Biochemist: How does a nanobody grip a helical surface where greasy side chains lie among acids and bases? It has to cover the hydrocarbon without stranding a charge. Our target is a tetratricopeptide repeat protein from Planctomycetota, possibly just one domain of it.

The target sequence is: MNHGTDARGIENNQKDRTRTNMTTRLEKLNQMLEREPQDAFLNFGVAMELVKAEDYAGAVARFDRLLSIDPDYTAGYHHKALAQLALDRIAEAQATLEAGVEAARRVDNAHALAEMSELLARVRATPR

The starting nanobody is: EVQLVESGGGLVQAGGSLRLSCVASGIGSNVNSMAWYRQPPGNERDWVATIIRKRIFYADSVKGRFTVSRDNAKNTLYLQMNSLEPEDTATYYCWDLWRRIWGQGTLVTVSS

Here is the predicted structure of the unmutated complex.
Amino acid sequence: MNHGTDARGIENNQKDRTRTNMTTRLEKLNQMLEREPQDAFLNFGVAMELVKAEDYAGAVARFDRLLSIDPDYTAGYHHKALAQLALDRIAEAQATLEAGVEAARRVDNAHALAEMSELLARVRATPR
Amino acid sequence: EVQLVESGGGLVQAGGSLRLSCVASGIGSNVNSMAWYRQPPGNERDWVATIIRKRIFYADSVKGRFTVSRDNAKNTLYLQMNSLEPEDTATYYCWDLWRRIWGQGTLVTVSS
């Protein structure tokens, strides 16, 4: 069972209101990034707003930016792989999870290692 | 605040079928990236299946017998369980992969 931490979010009433709130939250995050463009947590937050809007390709690009800034950001690999799976990019998700497992080992994060190893096994077992 | 509610559990004889439902409710909820888990009495939760958009993964123990589907209009995830065996007896839970929340569970009992 995975108990990872999510980015702060505000509950919305409707899908349309979620998109409206995402736009406002995304605008605020981008304003903060103007001052701190290399902040890993802010880049993760942007990626998660894109996920909420179901912009998985945009989320993957932002996760890539995050991982270029901090290649040990284990949640970045896991969430990037989920977005790639949502795009049906199985081979890319496998490669991302392999890199994520190595990152989790580098930082001795047993929880992230277990979580990504389980997902990686499921991805590897699936016919292409 | 998103909530998940499972239903459809009950008592069924071995070889029988059941369909479980997991209804997601609350602001921004959807059933695009979900999993089914089960917890046999006195045991740990075991992974059953995961659906991410259109890609579906199954545990080996349920492949060919269980099928995941969803109805986006009803914001509902389904687990169709066929050829049930006594070892399928468990409380079944749905899990939201992004929000990382569980439903309350629904009990399935398969008698011999």
């Amino acid at each position: 069972m995975n108990h990872g931490t999510d980015a702060r979010g505000i509950e919305n009433n409707q899908k349309d209101r979620t998109r409206t709130n995402m736009t406002t939250r995304l605008e605020k995050l981008n304003q903060m990034l103007e001052r701190e463009p290399q902040d890993a947590f802010l880049n993760f937050g942007v990626a998660m707003e894109l996920v909420k809007a179901e912009d998985y390709a945009g989320a993957v690009a932002r996760f890539d930016r995050l991982l270029s800034i901090d290649p040990d950001y284990t949640a970045g690999y896991h969430h990037k792989a989920l977005a790639q799976l949502a795009l049906d990019r199985i081979a890319e998700a496998q490669a991302t999870l392999e890199a994520g497992v190595e990152a989790a080992r580098r930082v001795d994060n047993a929880h992230a290692l277990a979580e990504m190893s389980e997902l990686l096994a499921r991805v590897r077992a699936t016919p292409r | 605040e998103v909530q998940l509610v499972e239903s459809g559990g009950g008592l069924v004889q071995a070889g029988g079928s059941l369909r479980l439902s997991c209804v997601a409710s609350g602001i921004g909820s959807n059933v695009n990236s979900m999993a089914w888990y089960r917890q046999p009495p006195g045991n740990e939760r075991d992974w059953v299946a995961t659906i991410i958009r259109k890609r579906i993964f199954y545990a080996d123990s349920v492949k060919g017998r269980f099928t995941v589907s969803r109805d986006n209009a009803k914001n509902t995830l389904y687990l169709q369980m066929n050829s049930l065996e006594p070892e399928d007896t468990a409380t079944y839970y749905c899990w939201d992969l992004w929000r990382r929340i569980w439903g309350q569970g629904t009990l399935v009992t398969v008698s011999s």

Structural biologist: Every structure and binding outcome here is calculated, not measured. Numbering runs sequentially along each chain, not by an antibody scheme. The starting binder lays CDR3 against target M48, V51, H79, L82 and A83, and CDR2 along target L85, A86 and D88. Each trial is compared with the parent, the best design so far.

Biochemist: The first trial is R100L, in the binder's CDR3. What does that do?

Structural biologist: R100 forms a salt bridge with target E115. The variant is a far poorer predicted binder, with no reliable docking. Leucine offers no polar contact, which probably matters here.

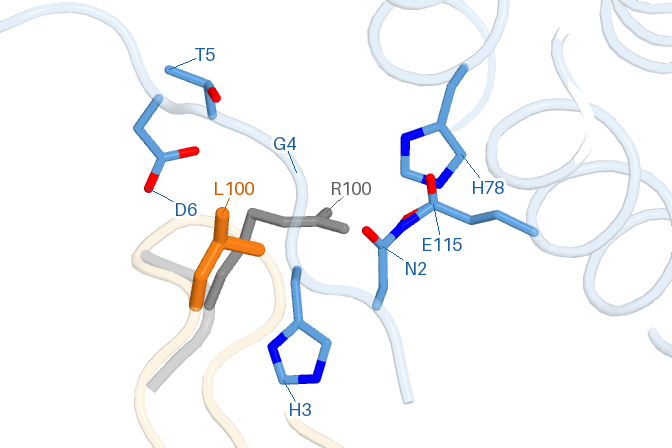
R100L laid onto the parent's pose near target H78 and E115, with the old side chain gray, the new one orange and target residues blue. Each close-up shows one of several predicted models, with close polar atoms joined by dashes; the text follows the consensus of the predictions, so the two can differ.

Biochemist: What about R53Y, in CDR2?

Structural biologist: R53 rests against target Y56 and A86. Tyrosine makes this a poorer predicted binder. It touches only A86, and the pose shifts, with binder Y37 gaining a hydrogen bond to target E118. A rigid ring may be awkward to fit here.

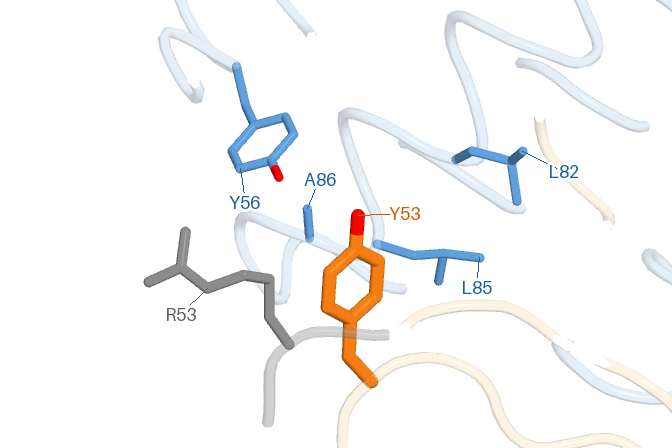
R53Y with target Y56, L82, L85 and A86.

Biochemist: And I52V, also in CDR2?

Structural biologist: I52 sits against target L85 and A86. The result is a poorer predicted binder. Valine keeps both partners, so the contacts don't explain it, though one carbon fewer may loosen the fit.

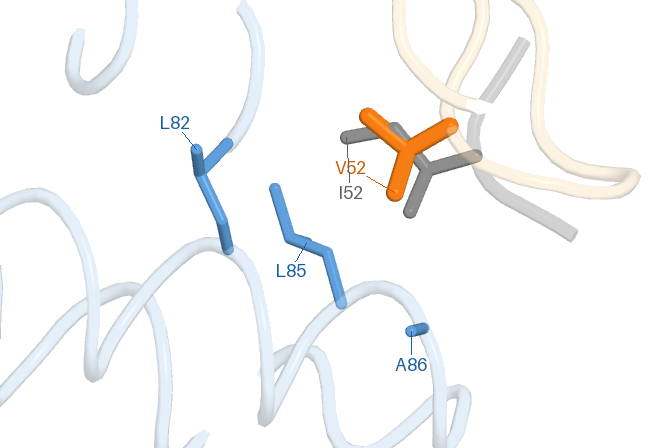
I52V with target L82, L85 and A86.

Biochemist: How does T50Q/F57L/R100Y fare?

Structural biologist: In CDR2, T50 grazes target R122, and F57 lies against target R122 and T126. R100 has its bridge to target E115. Together the changes give a far poorer predicted binder that finds no convincing pose. Losing the ring or the bridge could contribute, but the effects can't be separated.

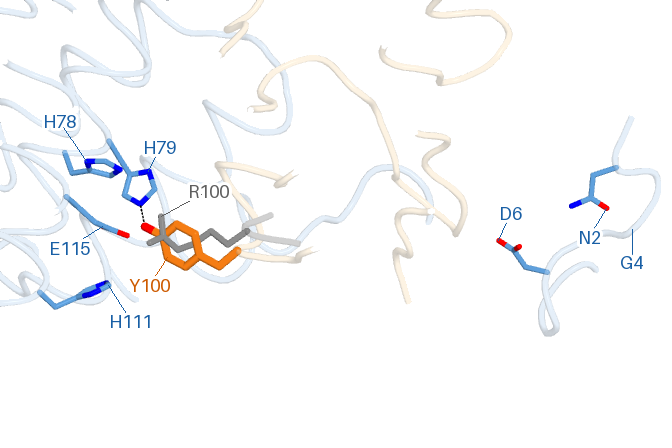
R100Y with target residues including H79, H111 and E115.

Biochemist: What happens with R55S, in CDR2?

Structural biologist: R55 pairs with target D88 through a salt bridge and leans on target I90 and T126. With serine, the nanobody is a far poorer predicted binder, and its placement is uncertain. Serine is probably too short to reach the acid or cover its neighbours.

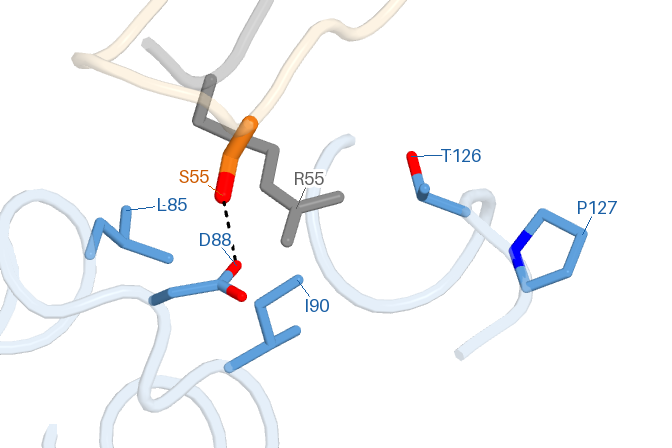
R55S with target L85, D88, I90 and T126.

Biochemist: Next is I52L/W98F/R100Y.

Structural biologist: I52 touches target L85 and A86, and R100 pairs with target E115. W98, in CDR3, covers target M48, V51, H79, L82 and A83. This is a far poorer predicted binder, without a dependable pose. Three contacting residues change at once, so the trial singles out none.

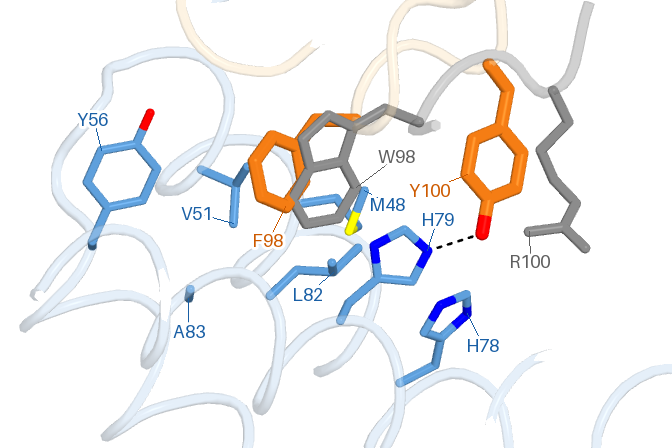
W98F and R100Y with target residues including M48, V51, H79 and L82.

Biochemist: And F57E/R99L/R100H?

Structural biologist: F57 lies on target R122 and T126, R99 in CDR3 has no lasting contact, and R100 bridges to target E115. A far poorer predicted binder results, with no trustworthy pose. Glutamate might look like a partner for R122, but the set gives up both an aromatic surface and an existing salt bridge, and either may matter.

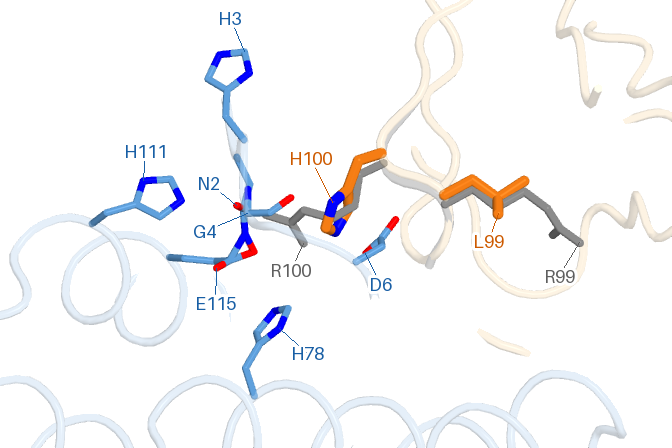
R100H and R99L laid onto the parent's pose near target H78, H111 and E115.

Biochemist: What does W98F do alone?

Structural biologist: The tryptophan covers target M48, V51, H79, L82 and A83. Phenylalanine gives a better predicted binder, which becomes the parent. It keeps those partners, and its backbone adds a hydrogen bond to target H79. The smaller ring may let the loop settle closer while still covering the hydrophobic patch. The earlier I52L/W98F/R100Y result therefore probably reflects the other changes or the combination.

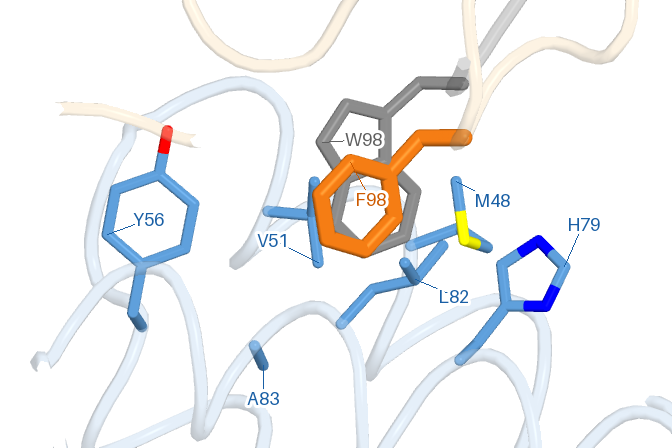
W98F with target M48, V51, H79, L82 and A83.

Biochemist: On that parent, what comes of R53G/R55Y/R100E?

Structural biologist: Here R53 touches target A86, while R55 bridges to target D88 and touches I90. R100 bridges to target E115 and hydrogen-bonds to H111. The combination is a better predicted binder and becomes the parent, carrying W98F along.

G53 only brushes target L85 and A86. Y55 hydrogen-bonds to target D88 and packs against it, L85, I90 and T126, while E100 hydrogen-bonds to target H79. The pose shifts: binder N32 bonds to target E54, binder W47 meets target E118, and binder I52 reaches target L82. F98 loses target M48 and H79, including the backbone bond.

Tyrosine plausibly suits an acid with greasy neighbours, offering both a hydroxyl and a ring, but no single change can take the credit. Evidently the bridge to E115 is dispensable in this arrangement.

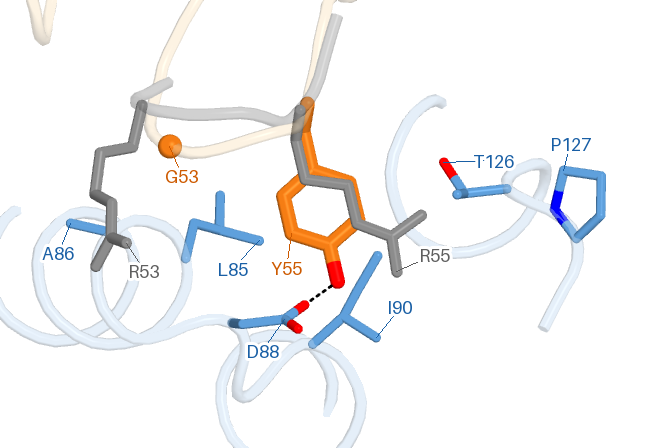
R55Y and R53G with target L85, A86, D88, I90 and T126.

Biochemist: How about I52Y?

Structural biologist: I52 now nestles among target L82, L85 and A86. Tyrosine there yields a far poorer predicted binder with no settled pose. Its ring is probably too bulky for that spot on the helix.

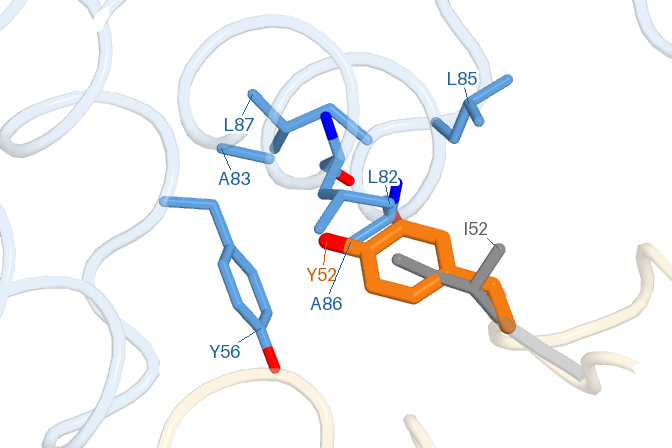
I52Y laid onto the parent's pose near target L82, L85 and A86.

Biochemist: What of I27L/Y55Q/E100I?

Structural biologist: I27, in CDR1, touches target K15. Y55 bonds to target D88 amid L85, I90 and T126, and E100 bonds to target H79. The variant is a far poorer predicted binder. L27 and I100 make no lasting contact, and Q55 keeps only the D88 bond and I90 packing. In the shifted pose, F98 regains target H79, but binder W47, K54 and F57 lose their packing on target E118, D88 and L119, respectively. Keeping the bond to D88 seems insufficient when so much else goes.

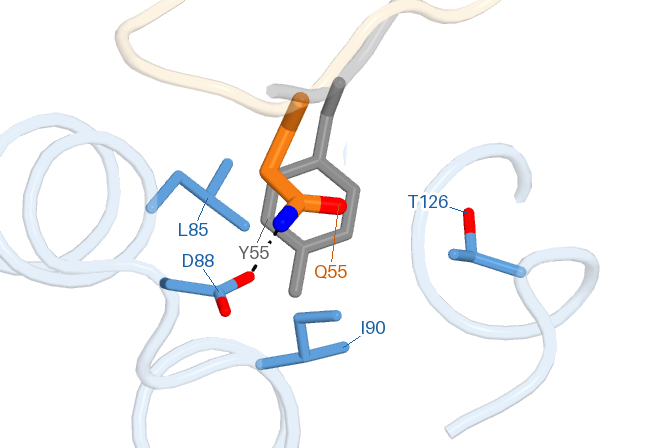
Y55Q with target L85, D88, I90 and T126.

Biochemist: And I27Y/N30M/F98Y?

Structural biologist: I27 touches target K15, N30 in CDR1 hydrogen-bonds to target E54, and F98 sits against target V51, Y56 and L82. These changes make a far poorer predicted binder. Y27 has no steady partner, and M30 only skims E54. Y98 loses Y56 but hydrogen-bonds to the target backbone at L82 and A83.

The pose moves. Binder S29 bonds to target E54, binder N32 trades E54 for target Y56, and binder W47 and F57 lose target E118 and L119. The new hydrogen bonds apparently don't repay the lost contacts, though no one change is isolated.

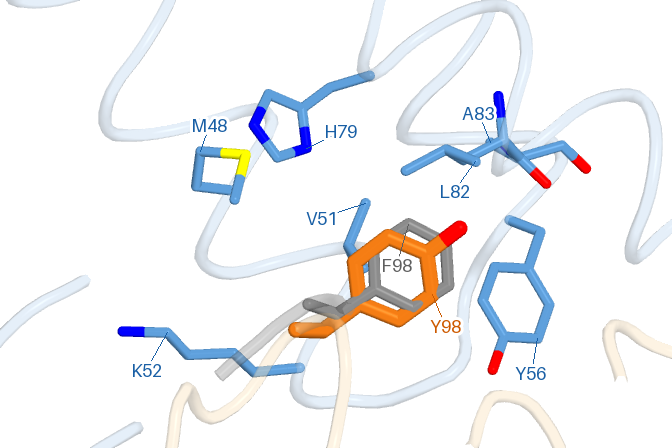
F98Y with target residues including V51, Y56, L82 and A83.

Biochemist: What does K54L do, in CDR2?

Structural biologist: K54 lies against target D88 and forms a salt bridge with it. The variant is about as good a predicted binder as the parent, which stays. Leucine hardly touches D88, so the bridge seems to add little, perhaps because water competes for it.

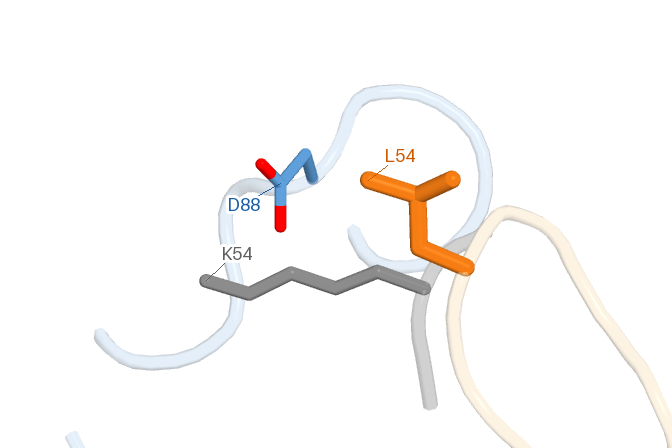
K54L with target D88.

Biochemist: And K54N?

Structural biologist: That replaces the same lysine paired with target D88. Again we have a comparable predicted binder, and the parent stays. Asparagine also just grazes D88. With greasy and polar replacements behaving alike, this position looks tolerant.

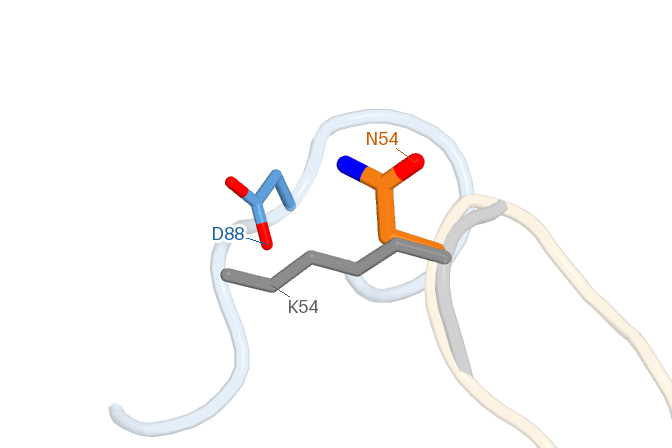
K54N with target D88.

Biochemist: How does I52L do by itself?

Structural biologist: I52 contacts target L82, L85 and A86. Its isomer makes a poorer predicted binder. Leucine keeps all three partners, but binder L97 loses its contact with target L82. Moving the branch point probably disturbs the neighbouring packing, so shape seems to matter as well as size.

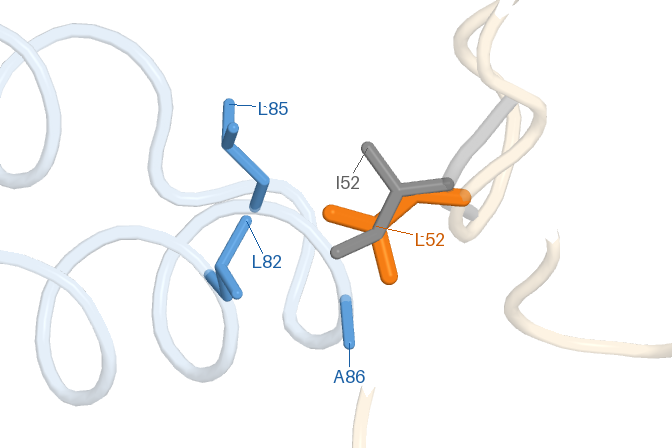
I52L with target L82, L85 and A86.

Biochemist: Then I27L/I52A/R99W?

Structural biologist: I27 touches target K15, I52 meets target L82, L85 and A86, and R99 now leans on target K52. Out comes a far poorer predicted binder, with no credible docking. Alanine may leave a gap at binder position 52, consistent with the valine result, but the other changes could contribute.

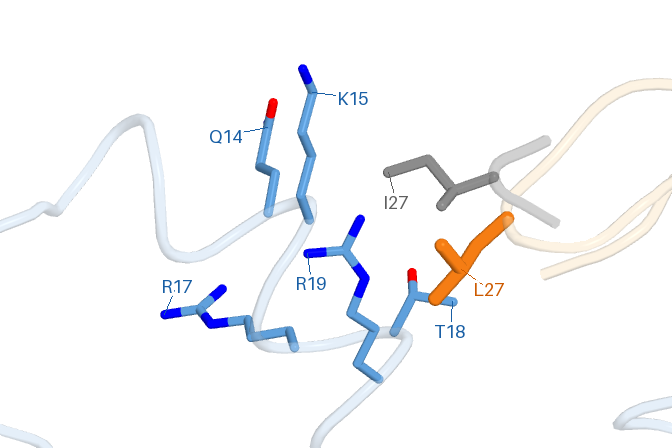
I27L laid onto the parent's pose near target Q14, K15 and T18.

Biochemist: What about I52L/Y58P/L97K?

Structural biologist: I52 and CDR3's L97 both touch target L82, with I52 also on L85 and A86. The backbone of Y58, in CDR2, hydrogen-bonds to target R122. The variant is a far poorer predicted binder and has no reliable pose. I52L alone costs less, so the others probably add harm: proline constrains the backbone, and lysine brings charge to a hydrophobic contact.

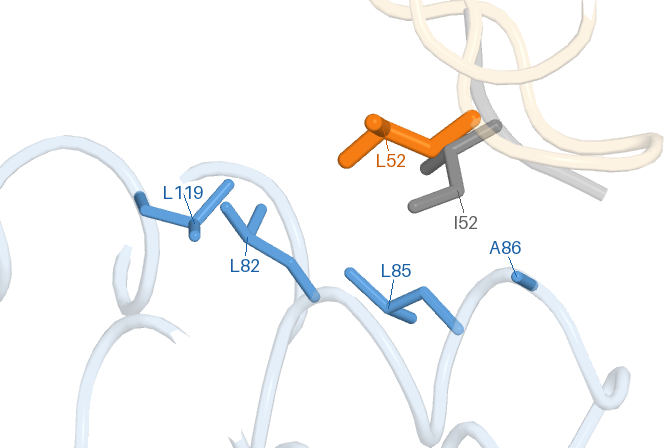
I52L with target L82, L85, A86 and L119.

Biochemist: And K54Y/Y55H/F98Y?

Structural biologist: K54 pairs with target D88, Y55 bonds to it amid target L85, I90 and T126, and F98 covers target V51, Y56 and L82. This set is a far poorer predicted binder whose placement is unresolved. Given the tolerance at binder position 54, I suspect the shorter histidine or the added hydroxyl at 98, though neither is tried alone.

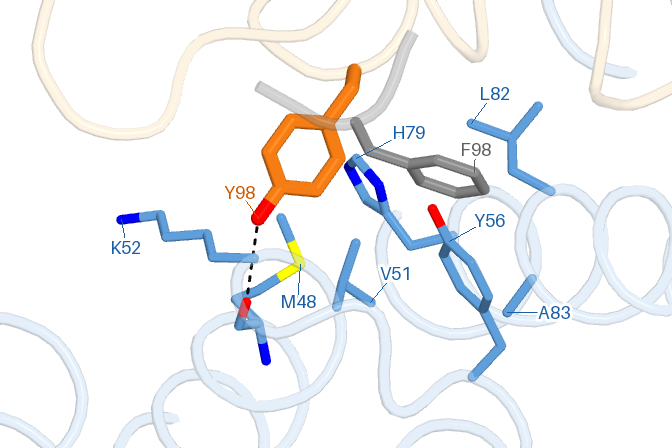
F98Y with target residues including V51, Y56 and L82.

Biochemist: Which design comes out best overall?

Structural biologist: The one carrying R53G/R55Y/W98F/R100E. It is a far better predicted binder than the start, and its interface is modelled with confidence.

Its sequence is: EVQLVESGGGLVQAGGSLRLSCVASGIGSNVNSMAWYRQPPGNERDWVATIIGKYIFYADSVKGRFTVSRDNAKNTLYLQMNSLEPEDTATYYCWDLFREIWGQGTLVTVSS

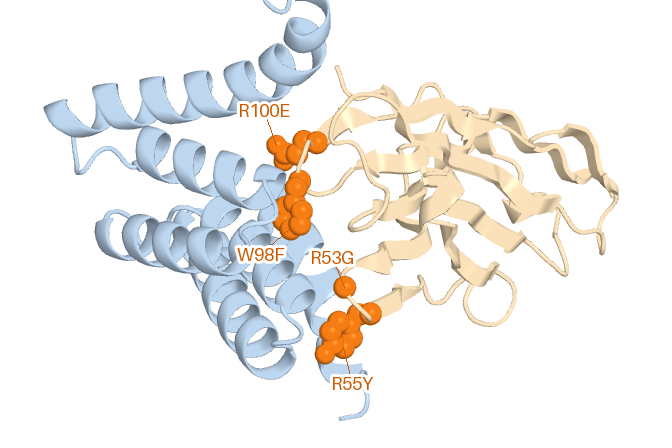
The whole final complex, target pale blue and binder pale orange, with side chains that differ from the start as orange spheres.

Biochemist: So what does this target want from a binder?

Structural biologist: The predictions favor closely fitted hydrophobic side chains at the centre. Binder position 52 prefers isoleucine against target L82, L85 and A86, over valine, leucine or tyrosine. Position 98 prefers phenylalanine to tryptophan, and finally rests on target V51, Y56 and L82, with binder L97 also on L82.

Around that core, they favor a long side chain at binder 55 that bonds to target D88 and covers its neighbours. Tyrosine does this in the best design, together with glycine at 53 and a glutamate at 100 that bonds to target H79. Binder N30 and N32 bond to target E54, and binder W47, F57, the Y58 backbone and D60 surround target R122, though none of these is tested singly. Binder 54 can spare its charge.

The predictions argue against reshaping isoleucine 52, shrinking 55 to serine, and putting tyrosine at 53 or leucine at 100 in the starting pose. Combinations with tyrosine at 98 also fare badly, so an extra hydrogen bond should not be expected to make up for lost packing.